# Side-chain swaps in an antibody Fv against a DUF2442 protein

The target is a bacterial DUF2442 domain-containing protein. The site combines a short helical stretch with neighbouring strands and the loop that joins them.

Target sequence: MLLDVVKVTPSEHRWLVLDFENGEKRCFDMRPLLDQKPWDRIKSATLFERVFIENGTVAWPGNIDIAPETLYDLSVPVPS

Starting Fv: VH: QVQLVQSGAEVKKPGASVKVSCKASGYTFTDDNMHWVRQAPGQGLEWMGYITPDTGEAKYNEKFKGKATMTSDTSASTAYMELSSLRSDDTAVYYCARYVYDDEEETSYWGQGTTVTVSS VL: DIVMTQSPSTLSASVGDRVTITCKASQSVIIFVAWYQQKPGKAPKLLISDASNLQSGVPSRFSGSGSGTEFTLTISSLQPDDFATYFCQQDFLIPYTFGQGTKLEIK

Numbering is sequential along each chain rather than by an antibody scheme. Binder residues carry a VH or VL prefix, and all others belong to the target. At the start, CDR-H1 and CDR-H2 face the helical stretch around Thr46 and Glu49, while CDR-H3 and the light chain gather around His13, Trp15 and Arg31.

All structures and binding effects described here are computed, not measured. Each design is compared with the template, meaning the best design so far.

## 1. VL Asp91Trp

The bottom line on VL Asp91Trp is that predicted binding is about the same. In CDR-L3, the aspartate lies against His13 and hydrogen-bonds to it, with a backbone bond as well. Tryptophan gives up that bonding and rests on Glu12 and His13, while VH Glu106 loses its packing with His13. The added surface may offset the lost polar contacts. The template keeps aspartate.

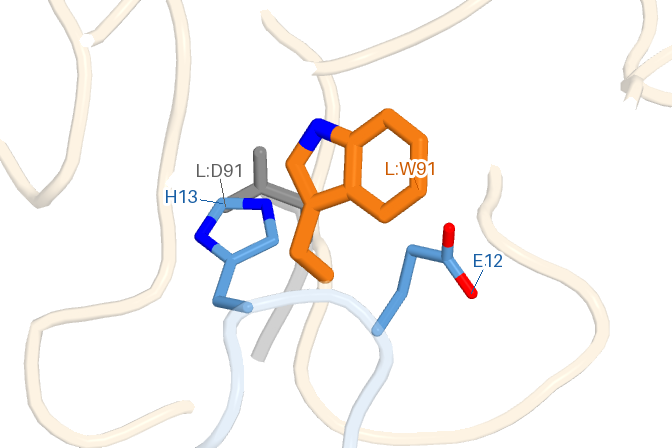
VL Asp91Trp beside Glu12 and His13, with the old side chain in gray, the new one in orange and target residues in blue. Throughout, dashed lines are the polar contacts of just the one model drawn; the text goes by what most predictions agree on, which may be fewer bonds.

## 2. VH Tyr101Trp

Looking at VH Tyr101Trp, the predicted call is no real change in binding. This CDR-H3 tyrosine sits against Arg14 and Arg31, and aromatic rings generally pair well with arginine. Tryptophan keeps those partners and reaches Leu34 and Lys43, but VH Glu106 and VL Asp91 each lose some contact with His13, which may cancel the gain. Tyrosine stays.

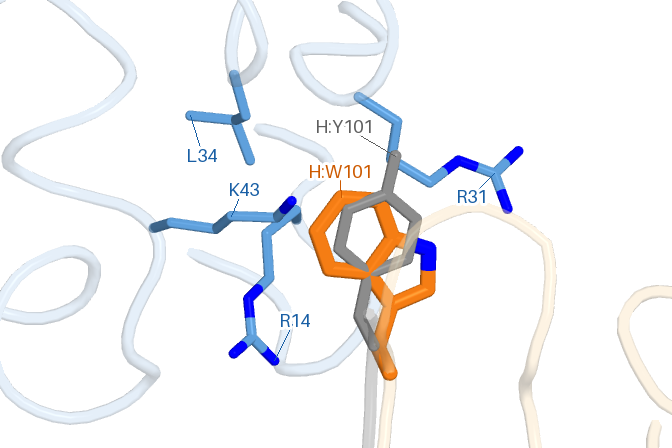
VH Tyr101Trp with target Arg14, Arg31, Leu34 and Lys43.

## 3. VH Tyr101His/VL Asp91Glu

What is modelled here is VH Tyr101His/VL Asp91Glu, and it appears to impair binding. The swaps shrink the ring beside Arg14 and Arg31 and lengthen the acid that bonds to His13. Neither new side chain can be placed reliably, so the contacts cannot explain the loss or assign it to either swap. Both are dropped.

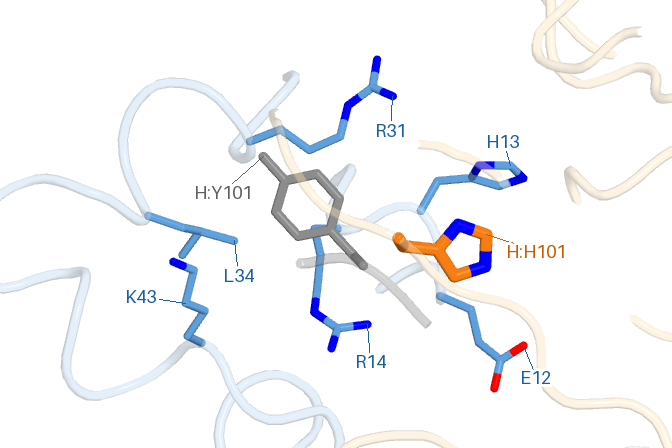
VH Tyr101His amid target Glu12, His13, Arg14, Arg31, Leu34 and Lys43.

## 4. VH Thr52Asn

For VH Thr52Asn, the upshot is improved predicted binding. The CDR-H2 threonine touches Thr46 and hydrogen-bonds to Glu49. Asparagine does the same and also settles against Glu49, suggesting that the longer amide fits this polar patch more closely. Elsewhere, a like-charge approach between VH Glu104 and Asp35 disappears, although that also happens in design 2 without benefit. This design becomes the template.

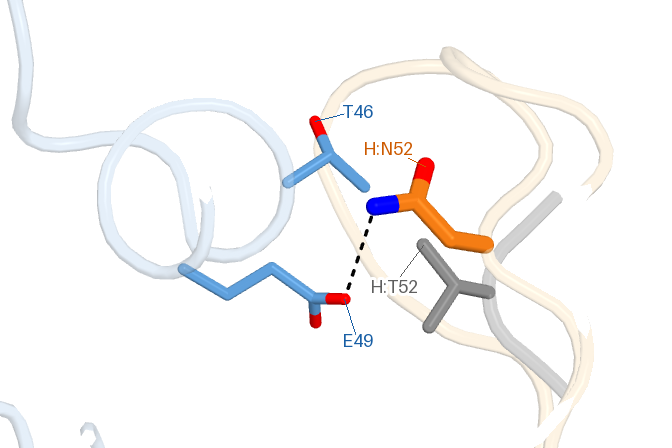
VH Thr52Asn next to target Thr46 and Glu49.

## 5. VH Tyr101Phe/VH Glu106Tyr

Turning to VH Tyr101Phe/VH Glu106Tyr, the prediction is stronger binding. Phenylalanine keeps the contacts with Arg14 and Arg31 without a hydroxyl. VH Glu106, also in CDR-H3, only grazes His13 and Arg31 in this template, whereas tyrosine lies across Glu12 and His13. Better coverage of that loop is a plausible cause, though the swaps are not tested separately. Both carry forward.

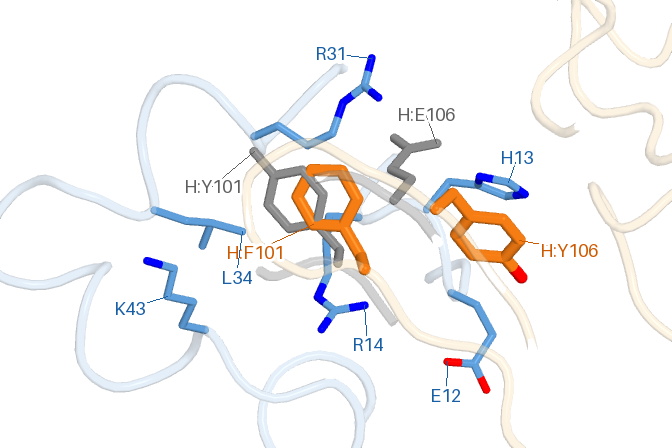
VH Tyr101Phe/VH Glu106Tyr with target Glu12, His13, Arg14, Arg31, Leu34 and Lys43.

## 6. VH Tyr106Met/VL Ser28Gly

Modelled together, VH Tyr106Met/VL Ser28Gly appear to leave binding much as it is. Methionine covers Glu12 and His13 as tyrosine does, hinting that bulk matters more here than aromaticity. In CDR-L1, glycine only brushes Pro79 and Ser80, and VL Ile30 takes up the serine's contact with Pro79. Elsewhere, VH Tyr99 meets Glu12, VH Asn52 loses its packing with Glu49, and VH Glu104 again nears Asp35. The template is unchanged.

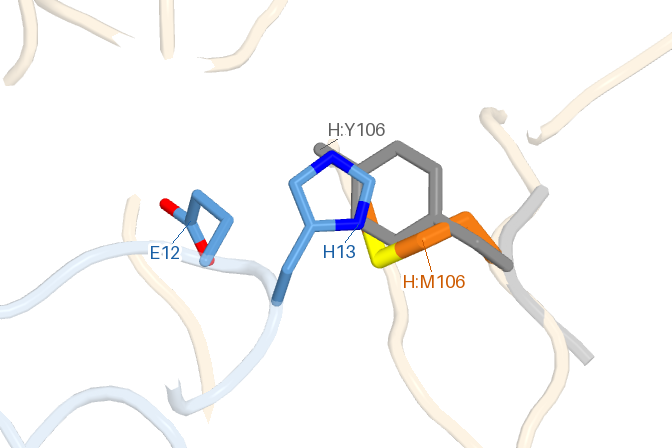
VH Tyr106Met beside target Glu12 and His13.

## 7. VH Asp32Met

The bottom line on VH Asp32Met is poorer predicted binding. Both side chains make only glancing contact with Ala45 and Thr46, and the other change is added packing between VH Tyr99 and Glu12, so the contacts do not explain the result. Perhaps the acid supports the shape of CDR-H1 or acts electrostatically at a distance. Aspartate is retained.

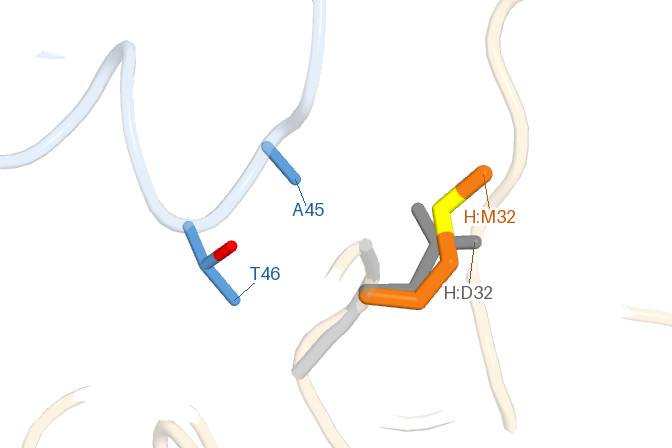
VH Asp32Met near target Ala45 and Thr46.

## 8. VH Asp54Leu/VH Phe101Tyr

With VH Asp54Leu/VH Phe101Tyr, the predicted call is enhanced binding. In this template the CDR-H2 aspartate simply leans on Thr46. Leucine extends that contact to Leu47, giving a nonpolar target side chain a nonpolar partner. The restored tyrosine keeps Arg14 and Arg31, and VH Tyr99 comes against Glu12. The leucine is a tempting explanation, but its effect is not isolated. Both swaps enter the template.

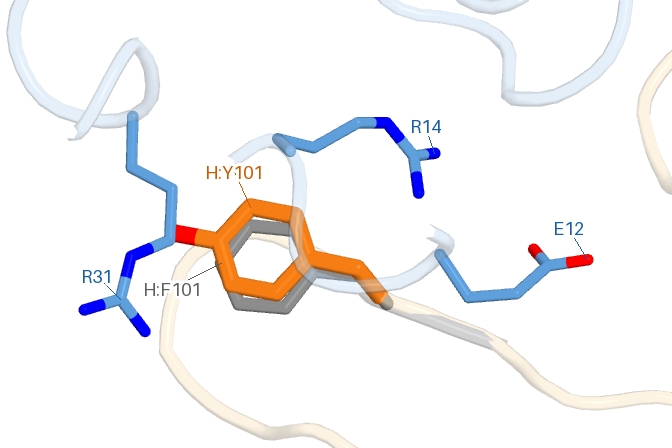
VH Phe101Tyr with target Glu12, Arg14 and Arg31.

## 9. VH Asp32Glu

The swap modelled here is VH Asp32Glu, and binding appears essentially unaffected. Glutamate skims Ala45 and Thr46 just as aspartate does, while VL Ile30 loses contact with Trp15. Set beside the methionine result, this suggests that charge or polarity matters more at this position than exact length. The template stands.

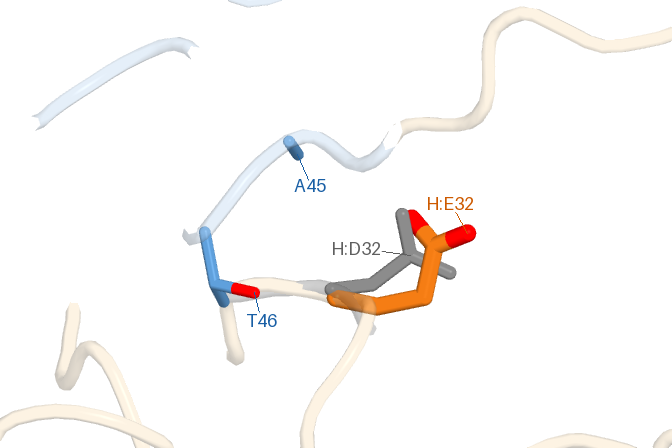
VH Asp32Glu near target Ala45 and Thr46.

## 10. VH Asn33Leu

VH Asn33Leu comes out with better predicted binding. The CDR-H1 asparagine hydrogen-bonds to Glu12 and Glu49, whereas leucine nestles among Glu12, Thr46 and Glu49. The trade is probably affordable because the glutamates have other hydrogen-bond partners: VH His35 and VL Tyr96 for Glu12, and VH Tyr50 and VH Asn52 for Glu49.

The wider interface shifts too. VL Phe92 gains packing and a backbone hydrogen bond with Ser11, and VL Leu93 reaches Val17. Meanwhile VH His35 and VH Tyr99 lose packing with Glu12, as does VH Pro53 with Thr46. This is the new template.

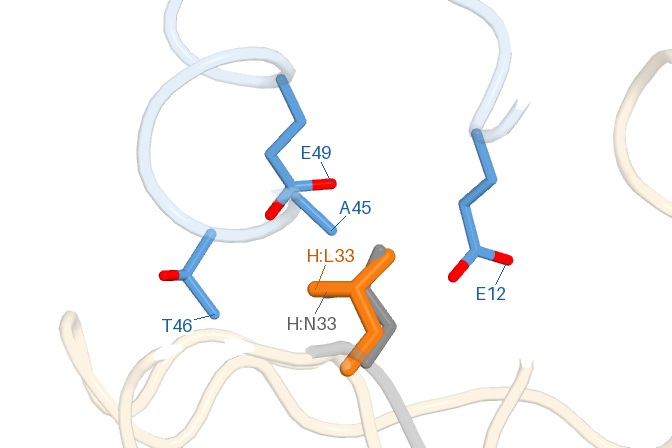
VH Asn33Leu among target Glu12, Ala45, Thr46 and Glu49.

## 11. VH Thr55Glu/VL Phe32Ser

Looking at VH Thr55Glu/VL Phe32Ser, the prediction is reduced binding. In CDR-H2, glutamate keeps the threonine's contact with Arg50 and adds a salt bridge. In CDR-L1, phenylalanine lies against His13 and Trp15, but serine scarcely reaches Trp15. Backbone hydrogen bonds from VL Asp91 to His13 and from VL Phe92 to Ser11 also go, although VL Ile31 picks up Trp15 and VL Leu93 picks up Thr9. Losing the ring may outweigh the salt bridge, but neither swap is tested alone. Neither is kept.

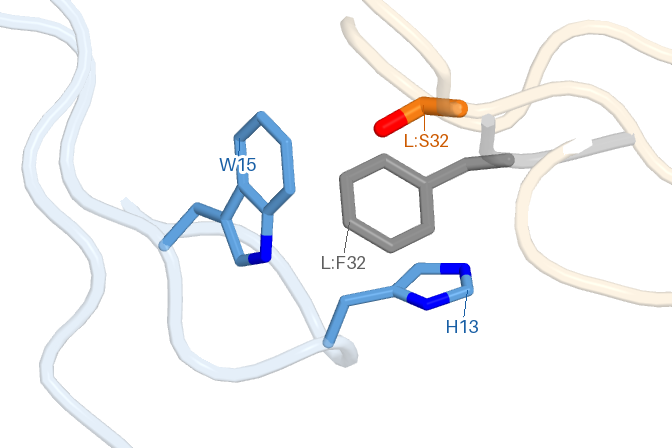
VL Phe32Ser beside target His13 and Trp15.

## 12. VH Asn52Ile

What is modelled in this case is VH Asn52Ile, and it appears to impair binding severely. In the template, asparagine hydrogen-bonds to Glu49 and to the backbone of Thr46. Isoleucine touches both residues but cannot bond to them, probably leaving polar groups covered and unsatisfied. VH Leu33 also loses Glu49, and the light chain's hold on His13 loosens. New contacts, including a salt bridge from VH Lys59 to Glu49, do not compensate. Asparagine stays.

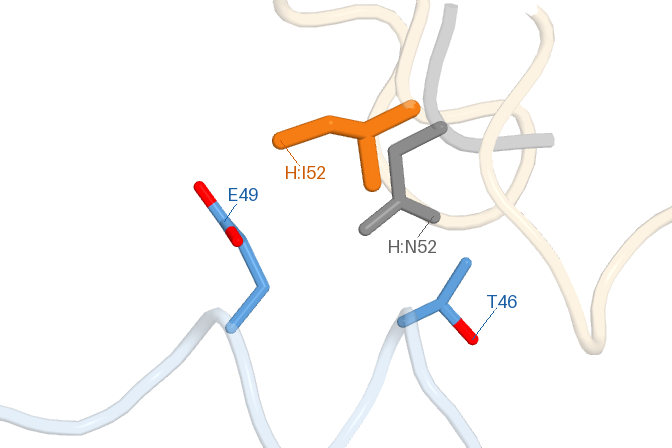
VH Asn52Ile next to target Thr46 and Glu49.

## 13. VH Tyr99Ile

For VH Tyr99Ile, the bottom line is weaker predicted binding. This CDR-H3 tyrosine hardly meets Glu12, while isoleucine makes fuller contact, as does VH His35, so the local packing does not account for the loss. The cost may be indirect: VL Ile30 leaves Trp15, and VL Phe92 exchanges its Ser11 contacts for Cys27. The swap is set aside.

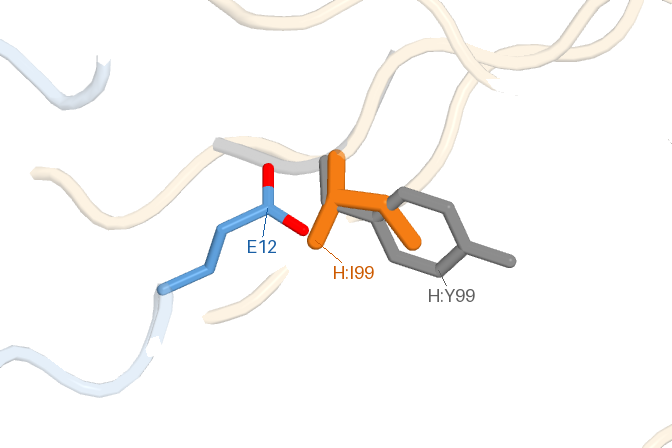
VH Tyr99Ile with target Glu12.

## 14. VL Asp91His

Turning to VL Asp91His, the predicted call is reduced binding. Histidine still lies against His13 but lacks the aspartate's hydrogen bonds. Its neighbours also let go, VL Phe92 of Ser11 and VL Leu93 of Val17. Tryptophan loses the same His13 bonds without penalty on the starting template, possibly because it adds contact with Glu12, which histidine does not. Aspartate remains.

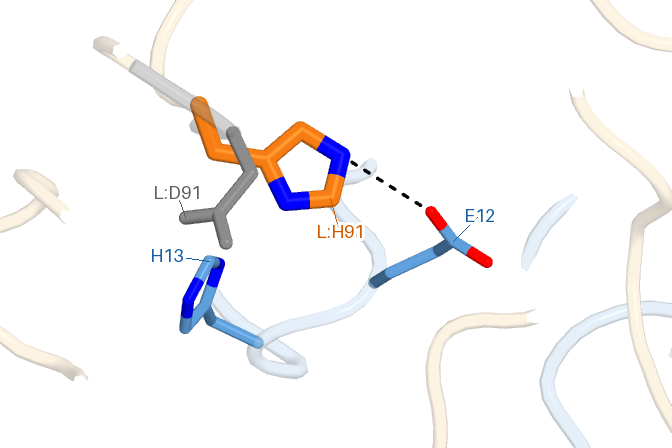
VL Asp91His beside target Glu12 and His13.

## 15. VH Leu33His/VL Ile94Tyr

As modelled, VH Leu33His/VL Ile94Tyr appears to weaken binding. Histidine restores hydrogen bonds to Glu12 and Glu49 and touches Ala45, but gives up the leucine's contact with Thr46. Among other shifts, VH Asn52 loses its bond to the Thr46 backbone and VL Asp50 gains a salt bridge with Arg31. In CDR-L3, isoleucine has no stable target partner and tyrosine merely brushes Glu12. The result fits a preference for leucine at VH position 33, though either swap could contribute. Both are discarded.

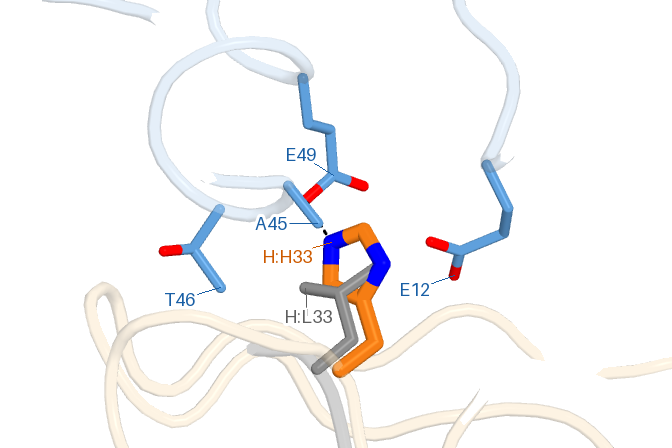
VH Leu33His among target Glu12, Ala45, Thr46 and Glu49.

## 16. VH Leu54Arg

The upshot of VH Leu54Arg is little change in predicted binding. Arginine keeps the contacts with Thr46 and Leu47, its aliphatic stem presumably standing in for leucine. It adds a hydrogen bond to Thr46, while VL Asp50 loses its bond to His13. The template keeps leucine.

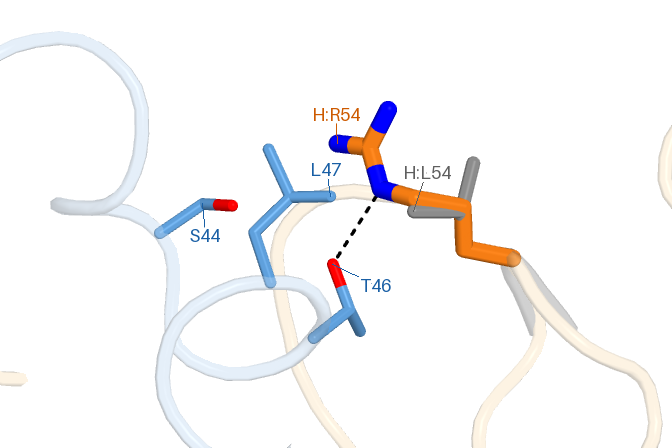
VH Leu54Arg with target Ser44, Thr46 and Leu47.

## The final design and what the target wants

Design 10 is the best overall, with a confidently modelled interface and far better predicted binding than the start. It differs from the start by VH Asn33Leu/VH Thr52Asn/VH Asp54Leu/VH Glu106Tyr.

Final Fv: VH: QVQLVQSGAEVKKPGASVKVSCKASGYTFTDDLMHWVRQAPGQGLEWMGYINPLTGEAKYNEKFKGKATMTSDTSASTAYMELSSLRSDDTAVYYCARYVYDDEEYTSYWGQGTTVTVSS VL: DIVMTQSPSTLSASVGDRVTITCKASQSVIIFVAWYQQKPGKAPKLLISDASNLQSGVPSRFSGSGSGTEFTLTISSLQPDDFATYFCQQDFLIPYTFGQGTKLEIK

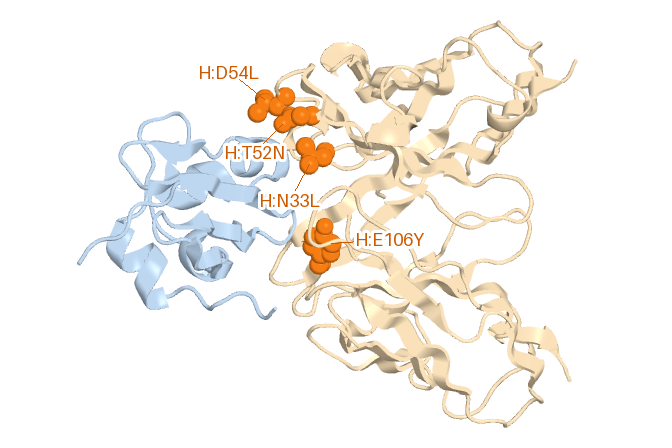
The whole final complex, with the target in pale blue, the binder in pale orange and side chains that differ from the start as orange spheres.

Along the helical stretch, the predictions favor nonpolar packing around well-placed hydrogen bonds. VH Thr30 and VH Asp31 hold Thr46 through their backbones, and VH Tyr50 and VH Asn52 bond to Glu49. VH position 33 does best with leucine, while VH position 54 accepts leucine or arginine, both long enough to reach Leu47. VH position 32 prefers an acid despite its slight contact.

Around Glu12 and His13, they favor polar partners at VH His35, VL Asp91 and VL Tyr96, apparently with a bulky neutral residue, tyrosine or methionine, at VH position 106. VL Phe32 covers His13 and Trp15, VL Phe92 and VL Leu93 cover Ser11 and Val17, and VH position 101 suits tyrosine, phenylalanine or tryptophan against Arg14 and Arg31.

The predictions argue most strongly against replacing the amide of VH Asn52 with a hydrophobic side chain such as isoleucine. They also disfavor VH Asp32Met, VH Tyr99Ile and VL Asp91His and, less certainly because they come in pairs, VL Phe32Ser and histidine at VH position 33 or 101. An extra hydrogen bond or salt bridge is no guarantee of better predicted binding, especially when nearby packing is lost.